The target is a CENP-V/GFA domain-containing protein.

Target sequence: MSERNLPMQGGCRCGQVRLKVSAPPLLTMACHCTGCQKMTASAYSLSAAIPSEGFEVTKGEPVIGGLHGVTKHYFCPHCMSWMFTRPEGMDWFVNLRVTMLDDASWFTPFIETWTSEKLAFAETGAMHSYAALPEMQAYEGLVKEYMGRE

Starting minibinder: GGDDDDDEEEKQMMMMMMFLAAAMLRRLKKKLKKNPNDKKIKKQIRRIKAQMKALMKKADDNMQKMFEAMLDA

Backbone model:
């Protein structure tokens, strides 16, 4: 991932919550699972895992919502844009919903997951496709490929 | 899902966390090469490894060995 697009800024639909990204993503992905379809009212979610040191809420106060399990999903309290997720037990990255960026035109998913649940028409252009999640043996090669593209 | 489905989902989620941890540690190792005595970077590496070990206490031995191999590359 190139640093030429940093810093990037974004916000919710109504503008009350704003954010800033100052580190390149660790992974870009699309998820077709039915949970993501429901959360987005769309065919899939699009996300980028951002190091926490490069992520900041610069305006407003997002609220936790969409609870299903222990994962904390953050929303604008006014327009209910789903903005980012903080995983349980891992405080060093944030999973950003990339369309919250003012300019997401750079985004391409590196992997797509849960294609077993995808809507038939949905195409993402992801470089790697998985019916669920990548197989155990694939992860080392995927990390090398993704980080080599930086 | 059922109890078996829950175990498989946890295993698959853990595998994605392993990807993200390996990617972050590779980035930190590159930074450490430029500043080999940077105590902040060394502390970050140790902290991420400790968090992954705590998360992977539920993981089987093969997953733990795979994570260690991903870090040694």
């Amino acid at each position: 991932m190139s640093e030429r697009n940093l810093p990037m800024q974004g916000g919710c639909r109504c503008g009350q919550v704003r954010l800033k990204v100052s580190a390149p993503p660790l992974l870009t992905m699309a998820c077709h699972c039915t949970g993501c379809q429901k959360m987005t009212a769309s065919a899939y979610s699009l996300s980028a895992a951002i190091p926490s040191e490069g992520f900041e809420v610069t305006k407003g106060e997002p609220v936790i919502g969409g609870l299903h399990g222990v994962t904390k999903h953050y929303f604008c309290p006014h327009c209910m844009s789903w903005m980012f997720t903080r995983p349980e037990g891992m405080d060093w990255f944030v999973n950003l919903r990339v369309t919250m960026l003012d300019d997401a035109s750079w985004f391409t998913p590196f992997i797509e997951t849960w294609t077993s649940e995808k809507l038939a028409f949905a195409e993402t252009g992801a470089m790697h496709s998985y019916a669920a999640l990548p197989e155990m043996q694939a992860y080392e090669g995927l990390v090398k490929e993704y980080m080599g593209r930086e | 899902g059922g109890d078996d489905d829950d175990d498989e989902e946890e295993k698959q989620m853990m595998m994605m966390m392993m990807f993200l941890a390996a990617a972050m540690l590779r980035r930190l190792k590159k930074k450490l090469k430029k500043n080999p005595n940077d105590k902040k970077i060394k502390k970050q590496i140790r902290r991420i490894k400790a968090q992954m070990k705590a998360l992977m206490k539920k993981a089987d031995d093969n997953m733990q060995k795979m994570f260690e191999a991903m870090l040694d590359a």

Nothing here is measured: all structures and effects on binding are computational predictions.

What happens with Lys11→Val and Arg27→Lys in the binder? Lys11 has no stable contact, while Arg27 hydrogen-bonds to the backbone of the target's Pro24 and Pro25 and forms a salt bridge with Glu150. Predicted affinity is far lower, and no reliable bound arrangement emerges. Lysine keeps the charge but probably cannot match arginine's spread of hydrogen bonds, though Val11 may contribute.

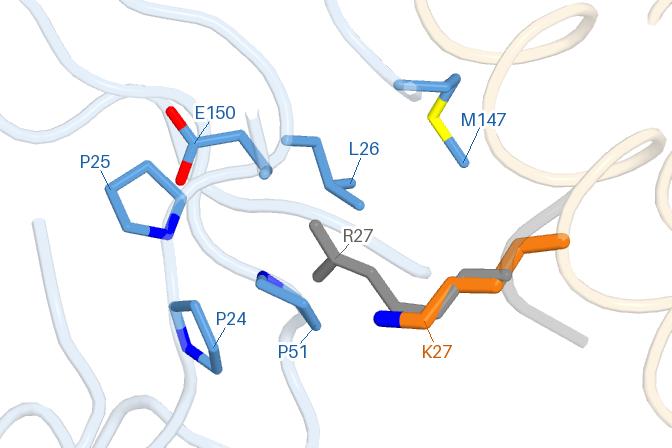
Arg27→Lys near the target's Pro24, Pro25 and Glu150, with the old side chain gray, the new one orange and target residues blue. In every panel, a dashed line is a polar contact in that particular model; the description keeps to bonds found in a majority of the models.

How does the binder fare with Phe19→Ile and Arg47→Ile? Phe19 lies against the target's Leu27, Tyr139, Leu142 and Val143, and Arg47 pairs with its Asp91. Predicted affinity decreases. Ile19 reaches only Tyr139 and Val143, and the salt bridge is gone, so either loss could be responsible.

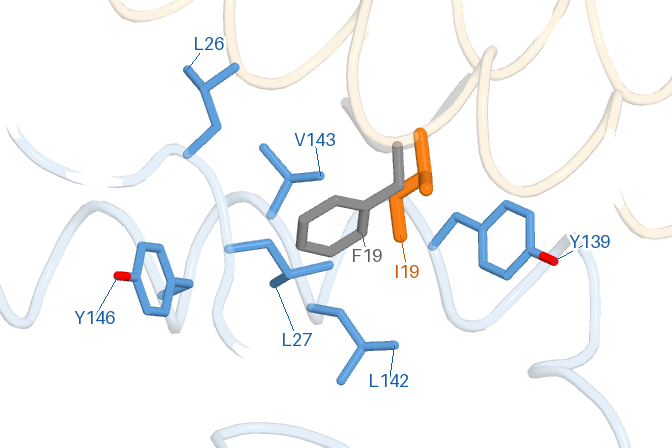
Phe19→Ile among the target's Leu27, Tyr139, Leu142 and Val143.

What comes of Met17→Ile with Met63→Gln? Met17 touches the target's Met90 and Phe93, and Met63 its Met136. The mutant is a better predicted binder and becomes the current lead. Ile17 keeps only Met90 and Gln63 still meets Met136, so the contacts do not readily explain the gain.

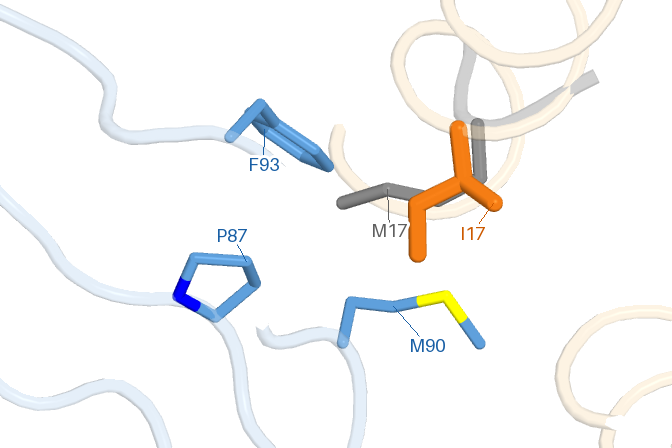
Met17→Ile beside the target's Met90 and Phe93.

And Glu8→Phe together with Ile48→Ala? Glu8 grazes the target's Trp114, while Ile48 rests on its Trp92. The pair is predicted to impair binding severely. Phe8 does settle against Trp114, but Ala48 has no lasting contact, suggesting that a new peripheral contact cannot repay lost cover on Trp92.

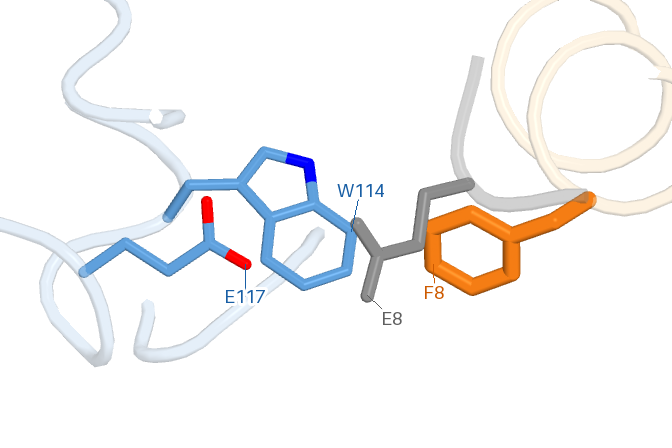
Glu8→Phe near the target's Trp114 and Glu117.

What do Ala21→Met and Ala22→His do? These alanines sit against the target's Trp92 and Val143, respectively. Predicted affinity is lower. Met21 adds Met90 to its contacts, but His22 loses Val143 and only brushes Glu140. Small side chains may fit this closely apposed stretch of helix best.

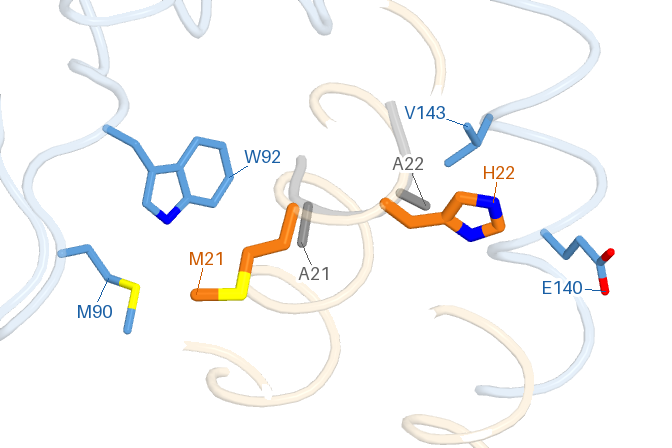
Ala21→Met and Ala22→His with the target's Met90, Trp92, Glu140 and Val143.

What follows from Glu9→Leu, Ala21→Asp, Met24→Phe and Asn62→Phe at once? On the target, Glu9 hydrogen-bonds to His68, Ala21 touches Trp92, Met24 lies on Leu26, Pro51 and Trp92, and Asn62 skims Met136. This mutant is far inferior by the score. The binder shifts, Leu9 and Phe62 find new packing, and Phe24 keeps methionine's partners. Asp21 hardly reaches Met90 and Trp92, and a charge beside these nonpolar residues is a plausible culprit among the four swaps.

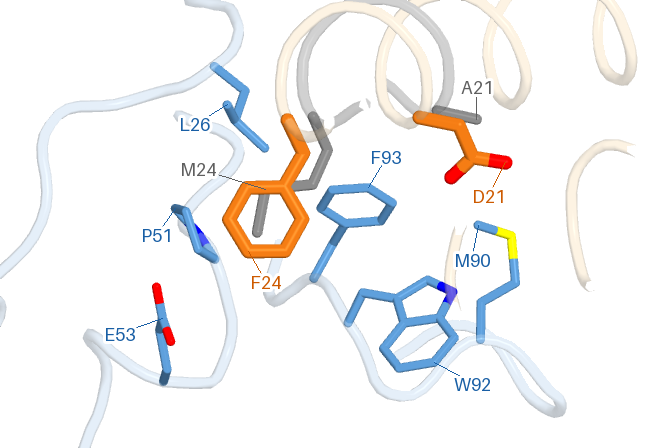
Met24→Phe and Ala21→Asp near the target's Leu26, Pro51, Met90 and Trp92.

How about Arg27→Asn with Ile48→Val? Arg27 links the target's Pro24, Pro25, Met147 and Glu150, and Ile48 covers its Trp92. Predicted affinity decreases sharply. Val48 still contacts Trp92, whereas Asn27 makes neither the backbone hydrogen bonds nor the salt bridge. Asparagine, short and neutral, is the likelier cause.

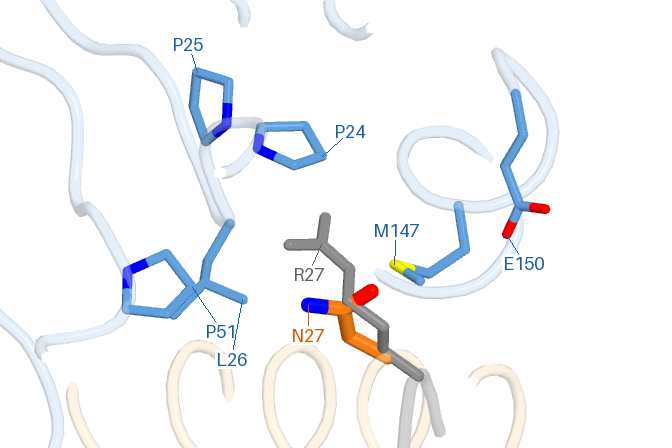
Arg27→Asn near the target's Pro24, Pro25, Met147 and Glu150.

Where do Met18→Leu and Gln51→Tyr take the design? Met18 has no regular partner, while Gln51 touches the target's Met90 and hydrogen-bonds to Asp91 and Trp92. The result is a poorer predicted binder. Leu18 also stays clear of the target, and Tyr51 retains only Met90, which points to the lost hydrogen bonds.

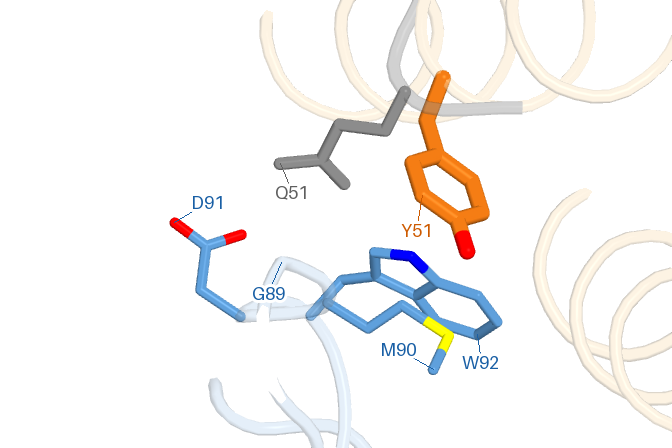
Gln51→Tyr beside the target's Met90, Asp91 and Trp92.

What is the effect of Gln12→Ile and Phe19→Lys? Gln12 hydrogen-bonds to the target's Trp114 and touches Leu133, and Phe19 nestles among Leu27, Leu142 and Val143. Predicted affinity is much lower, with no dependable docking. Burying lysine's charge in that nonpolar site is probably costly, although Ile12 cannot be ruled out.

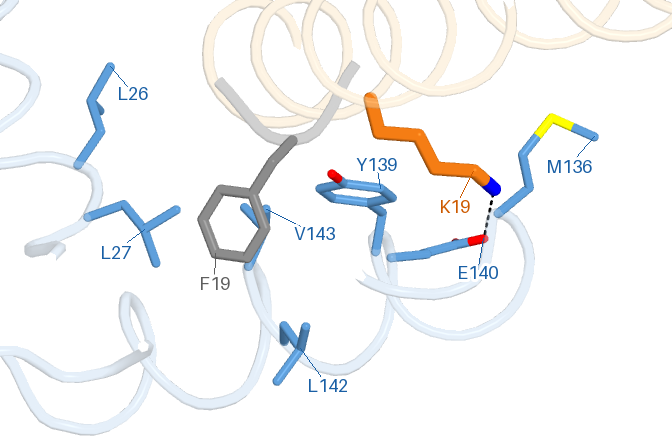
Phe19→Lys near the target's Leu27, Leu142 and Val143.

What about Leu20→Ile with Met24→Tyr? Leu20 contacts the target's Leu26, Leu27, Ala49, Trp92 and Phe93, and Met24 its Leu26, Pro51 and Trp92. These swaps are predicted to improve binding, and the mutant takes over as the current lead. Both positions keep their partners, and Tyr24 adds a hydrogen bond to the target's Glu53, while the binder's Gln44 loses its own. Tyrosine may suit a nonpolar patch with an acidic rim, though its share cannot be separated from Ile20's.

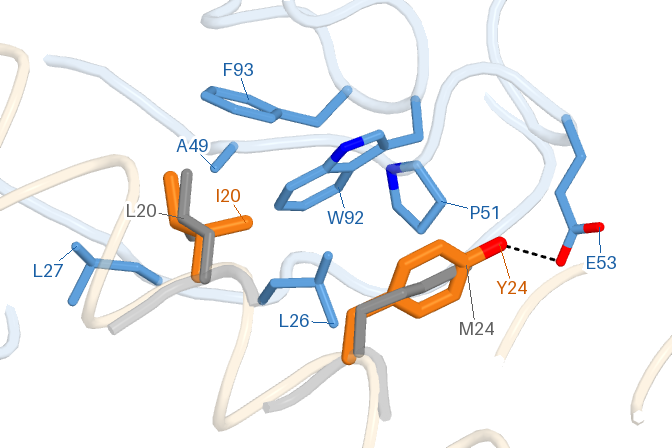
Leu20→Ile and Met24→Tyr with the target's Leu26, Pro51, Glu53, Trp92 and Phe93.

How do Glu9→Gln and Phe19→Arg turn out? Glu9 now hydrogen-bonds to the target's Thr71 and His73, and Phe19 is surrounded by its Leu27, Phe110, Ile111, Leu142, Val143 and Tyr146. Predicted affinity decreases steeply, and the binder finds no convincing placement. As with lysine, a positive charge at position 19 seems a likelier cause than the milder accompanying swap.

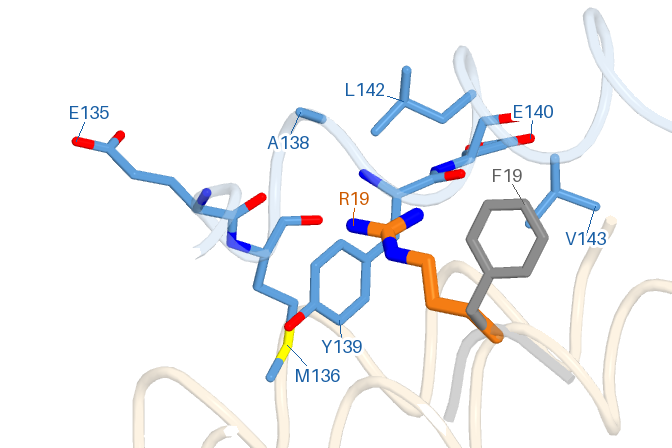
Phe19→Arg, overlaid on the current lead's pose, near the target's Tyr139, Leu142 and Val143.

What do Asp6→Asn and Gln12→Leu bring? Asp6 hydrogen-bonds to the target's His68, and Gln12 to its Thr113 and Trp114. Predicted affinity is essentially unchanged, and the current lead stays. Asn6 preserves its bond, while Leu12 trades hydrogen bonds for packing against Cys31, Thr113 and Leu133, apparently an even exchange.

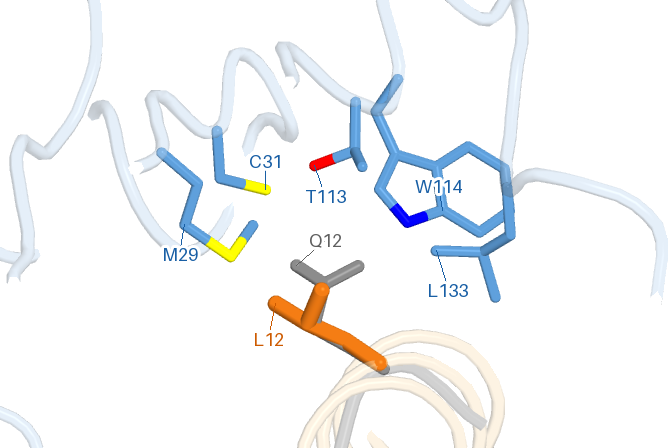
Gln12→Leu among the target's Cys31, Thr113, Trp114 and Leu133.

What results from Met13→Ile, Ala23→Val, Arg26→His and Asn62→Glu? On the target, Met13 touches Pro87, Ala23 meets Leu26 and Met147, and Arg26 lies along Lys144 and Met147; Asn62 has no consistent partner. Predicted affinity increases, and all four swaps pass into the current lead. The binder repositions: Ile13 comes free, Val23 contacts Leu26 and Tyr146, His26 keeps Met147, and Glu62 reaches Met136. Valine may fill its space better, and removing arginine beside Lys144 may ease repulsion, but no single swap can be credited.

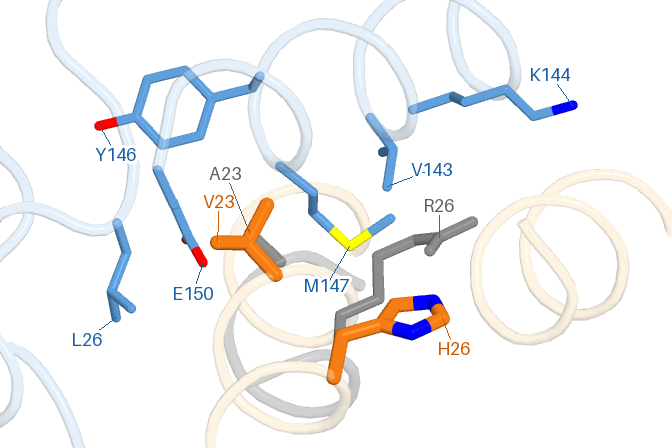
Ala23→Val and Arg26→His near the target's Leu26, Lys144, Tyr146 and Met147.

What does the pair Met15→Val and His26→Ala do? Met15 rests on the target's Met136 and Tyr139, and His26 on its Met147. The mutant is inferior by the score. Val15 keeps both partners, but Ala26 scarcely reaches Met147, and the binder's far end loses contacts with the target's Glu140, Val143 and Lys144. The smaller side chains probably fit this target helix less snugly.

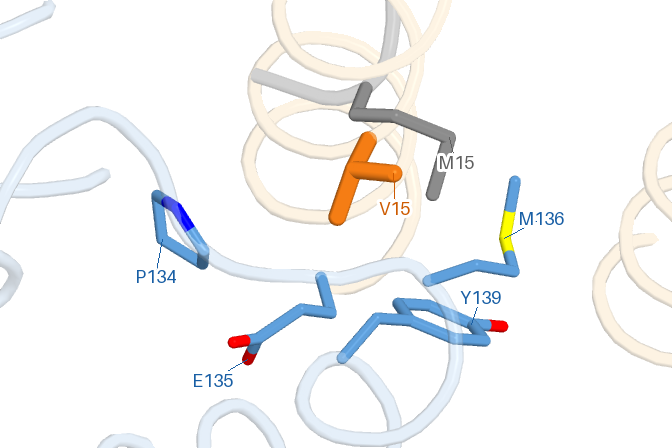
Met15→Val beside the target's Met136 and Tyr139.

And if the swaps are Gln12→Tyr and Gln63→Leu? These glutamines touch the target's Leu133 and Met136, respectively. Predicted affinity is lower. Both new residues keep those partners, so local contacts explain little, although the binder's third helix loses some packing at Met66, Ala69 and Met70.

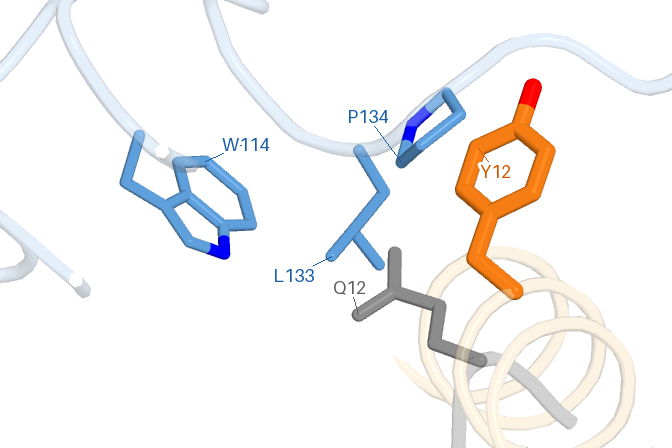
Gln12→Tyr near the target's Trp114, Leu133 and Pro134.

How does the binder respond to Ile20→Val, Tyr24→Phe, Arg27→Phe and Arg47→Tyr? Ile20 and Tyr24 cover the patch around the target's Leu26 and Trp92, with Tyr24 bonding to Glu53. Arg27 holds the target's Pro24, Pro25 and Glu150, and Arg47 its Asp91. This is a much poorer predicted binder. Val20 and Phe24 preserve the packing and Tyr47 hydrogen-bonds to Asp91, but the Glu53 bond, both salt bridges and Arg27's backbone bonds disappear. Nonpolar contact alone seems insufficient, and every mutant lacking Arg27 fares badly, though always with other swaps present.

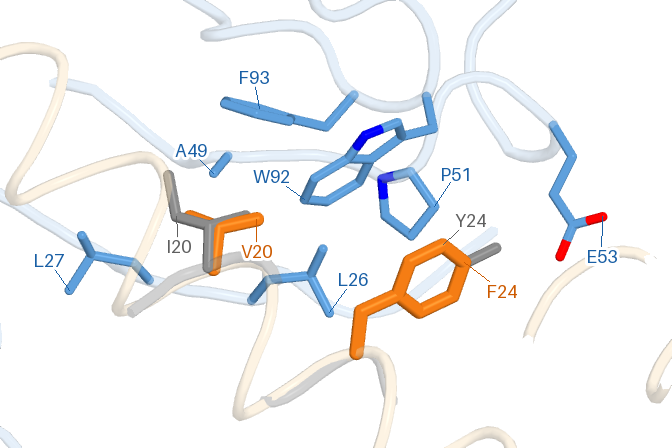
Ile20→Val and Tyr24→Phe with the target's Leu26, Glu53, Trp92 and Phe93.

What happens with Asp7→Thr, Gln51→His, Ala69→Lys and Ala73→Leu? Asp7 has no stable partner. On the target, Gln51 touches Met90 and bonds to Asp91 and Trp92, Ala69 meets Glu140, and Ala73 meets Val143 and Lys144. Predicted affinity holds about level, so the swaps are not kept. Thr7 stays free, Lys69 remains against Glu140, and His51 keeps only Trp92, including the hydrogen bond. Leu73 adds Glu140 and Met147, perhaps offsetting that loss.

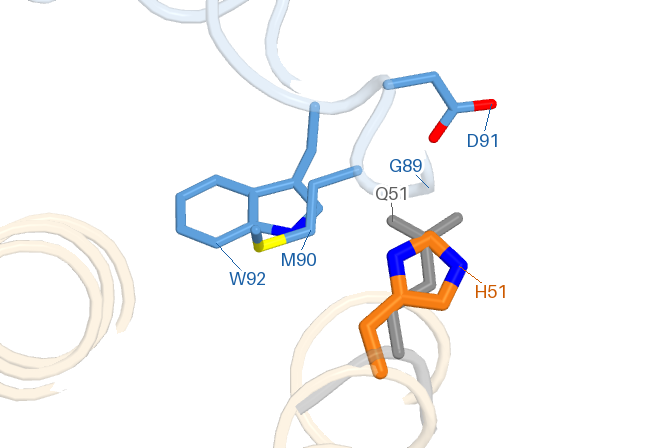
Gln51→His beside the target's Met90, Asp91 and Trp92.

The best design overall is therefore the current lead, carrying Met13→Ile, Met17→Ile, Leu20→Ile, Ala23→Val, Met24→Tyr, Arg26→His, Asn62→Glu and Met63→Gln. Its predicted affinity is far higher than the starting binder's, and its interface is modelled with confidence.

Final sequence: GGDDDDDEEEKQIMMMIMFIAAVYLHRLKKKLKKNPNDKKIKKQIRRIKAQMKALMKKADDEQQKMFEAMLDA

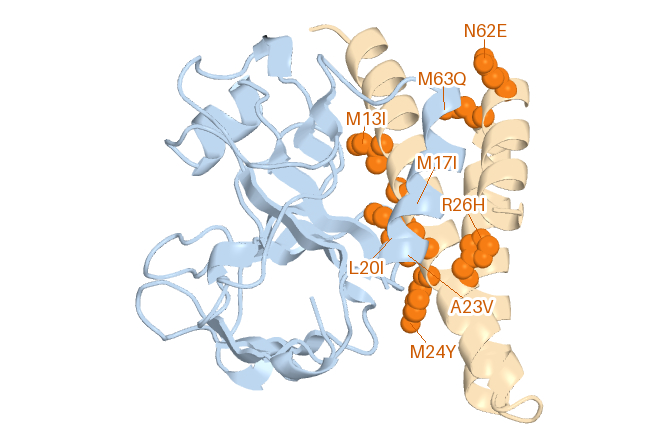
The final complex, with the target pale blue, the binder pale orange and side chains that differ from the start as orange spheres.

What, then, does this target want? The predictions favor a nonpolar face on the binder's first helix: an aromatic Phe19 among the target's Leu27, Leu142 and Val143, and an aliphatic Ile20 against its Leu26, Trp92 and Phe93. Small residues at binder positions 21 to 23 accompany them, with Met15, His26 and the third helix lying along the target's Met136 to Met147, and Ile48 covering its Trp92.

Around this core, the predictions favor polar anchors: Arg27 for the target's Pro24 and Pro25 backbone and Glu150, Tyr24 for Glu53, Arg47 for Asp91, and a hydrogen-bonding residue at position 51 for Trp92. They argue against charge at binder positions 19 and 21, replacing Arg27, shrinking Ile48, or giving up these anchors for nonpolar bulk. Because the swaps come in groups, each preference remains an inference.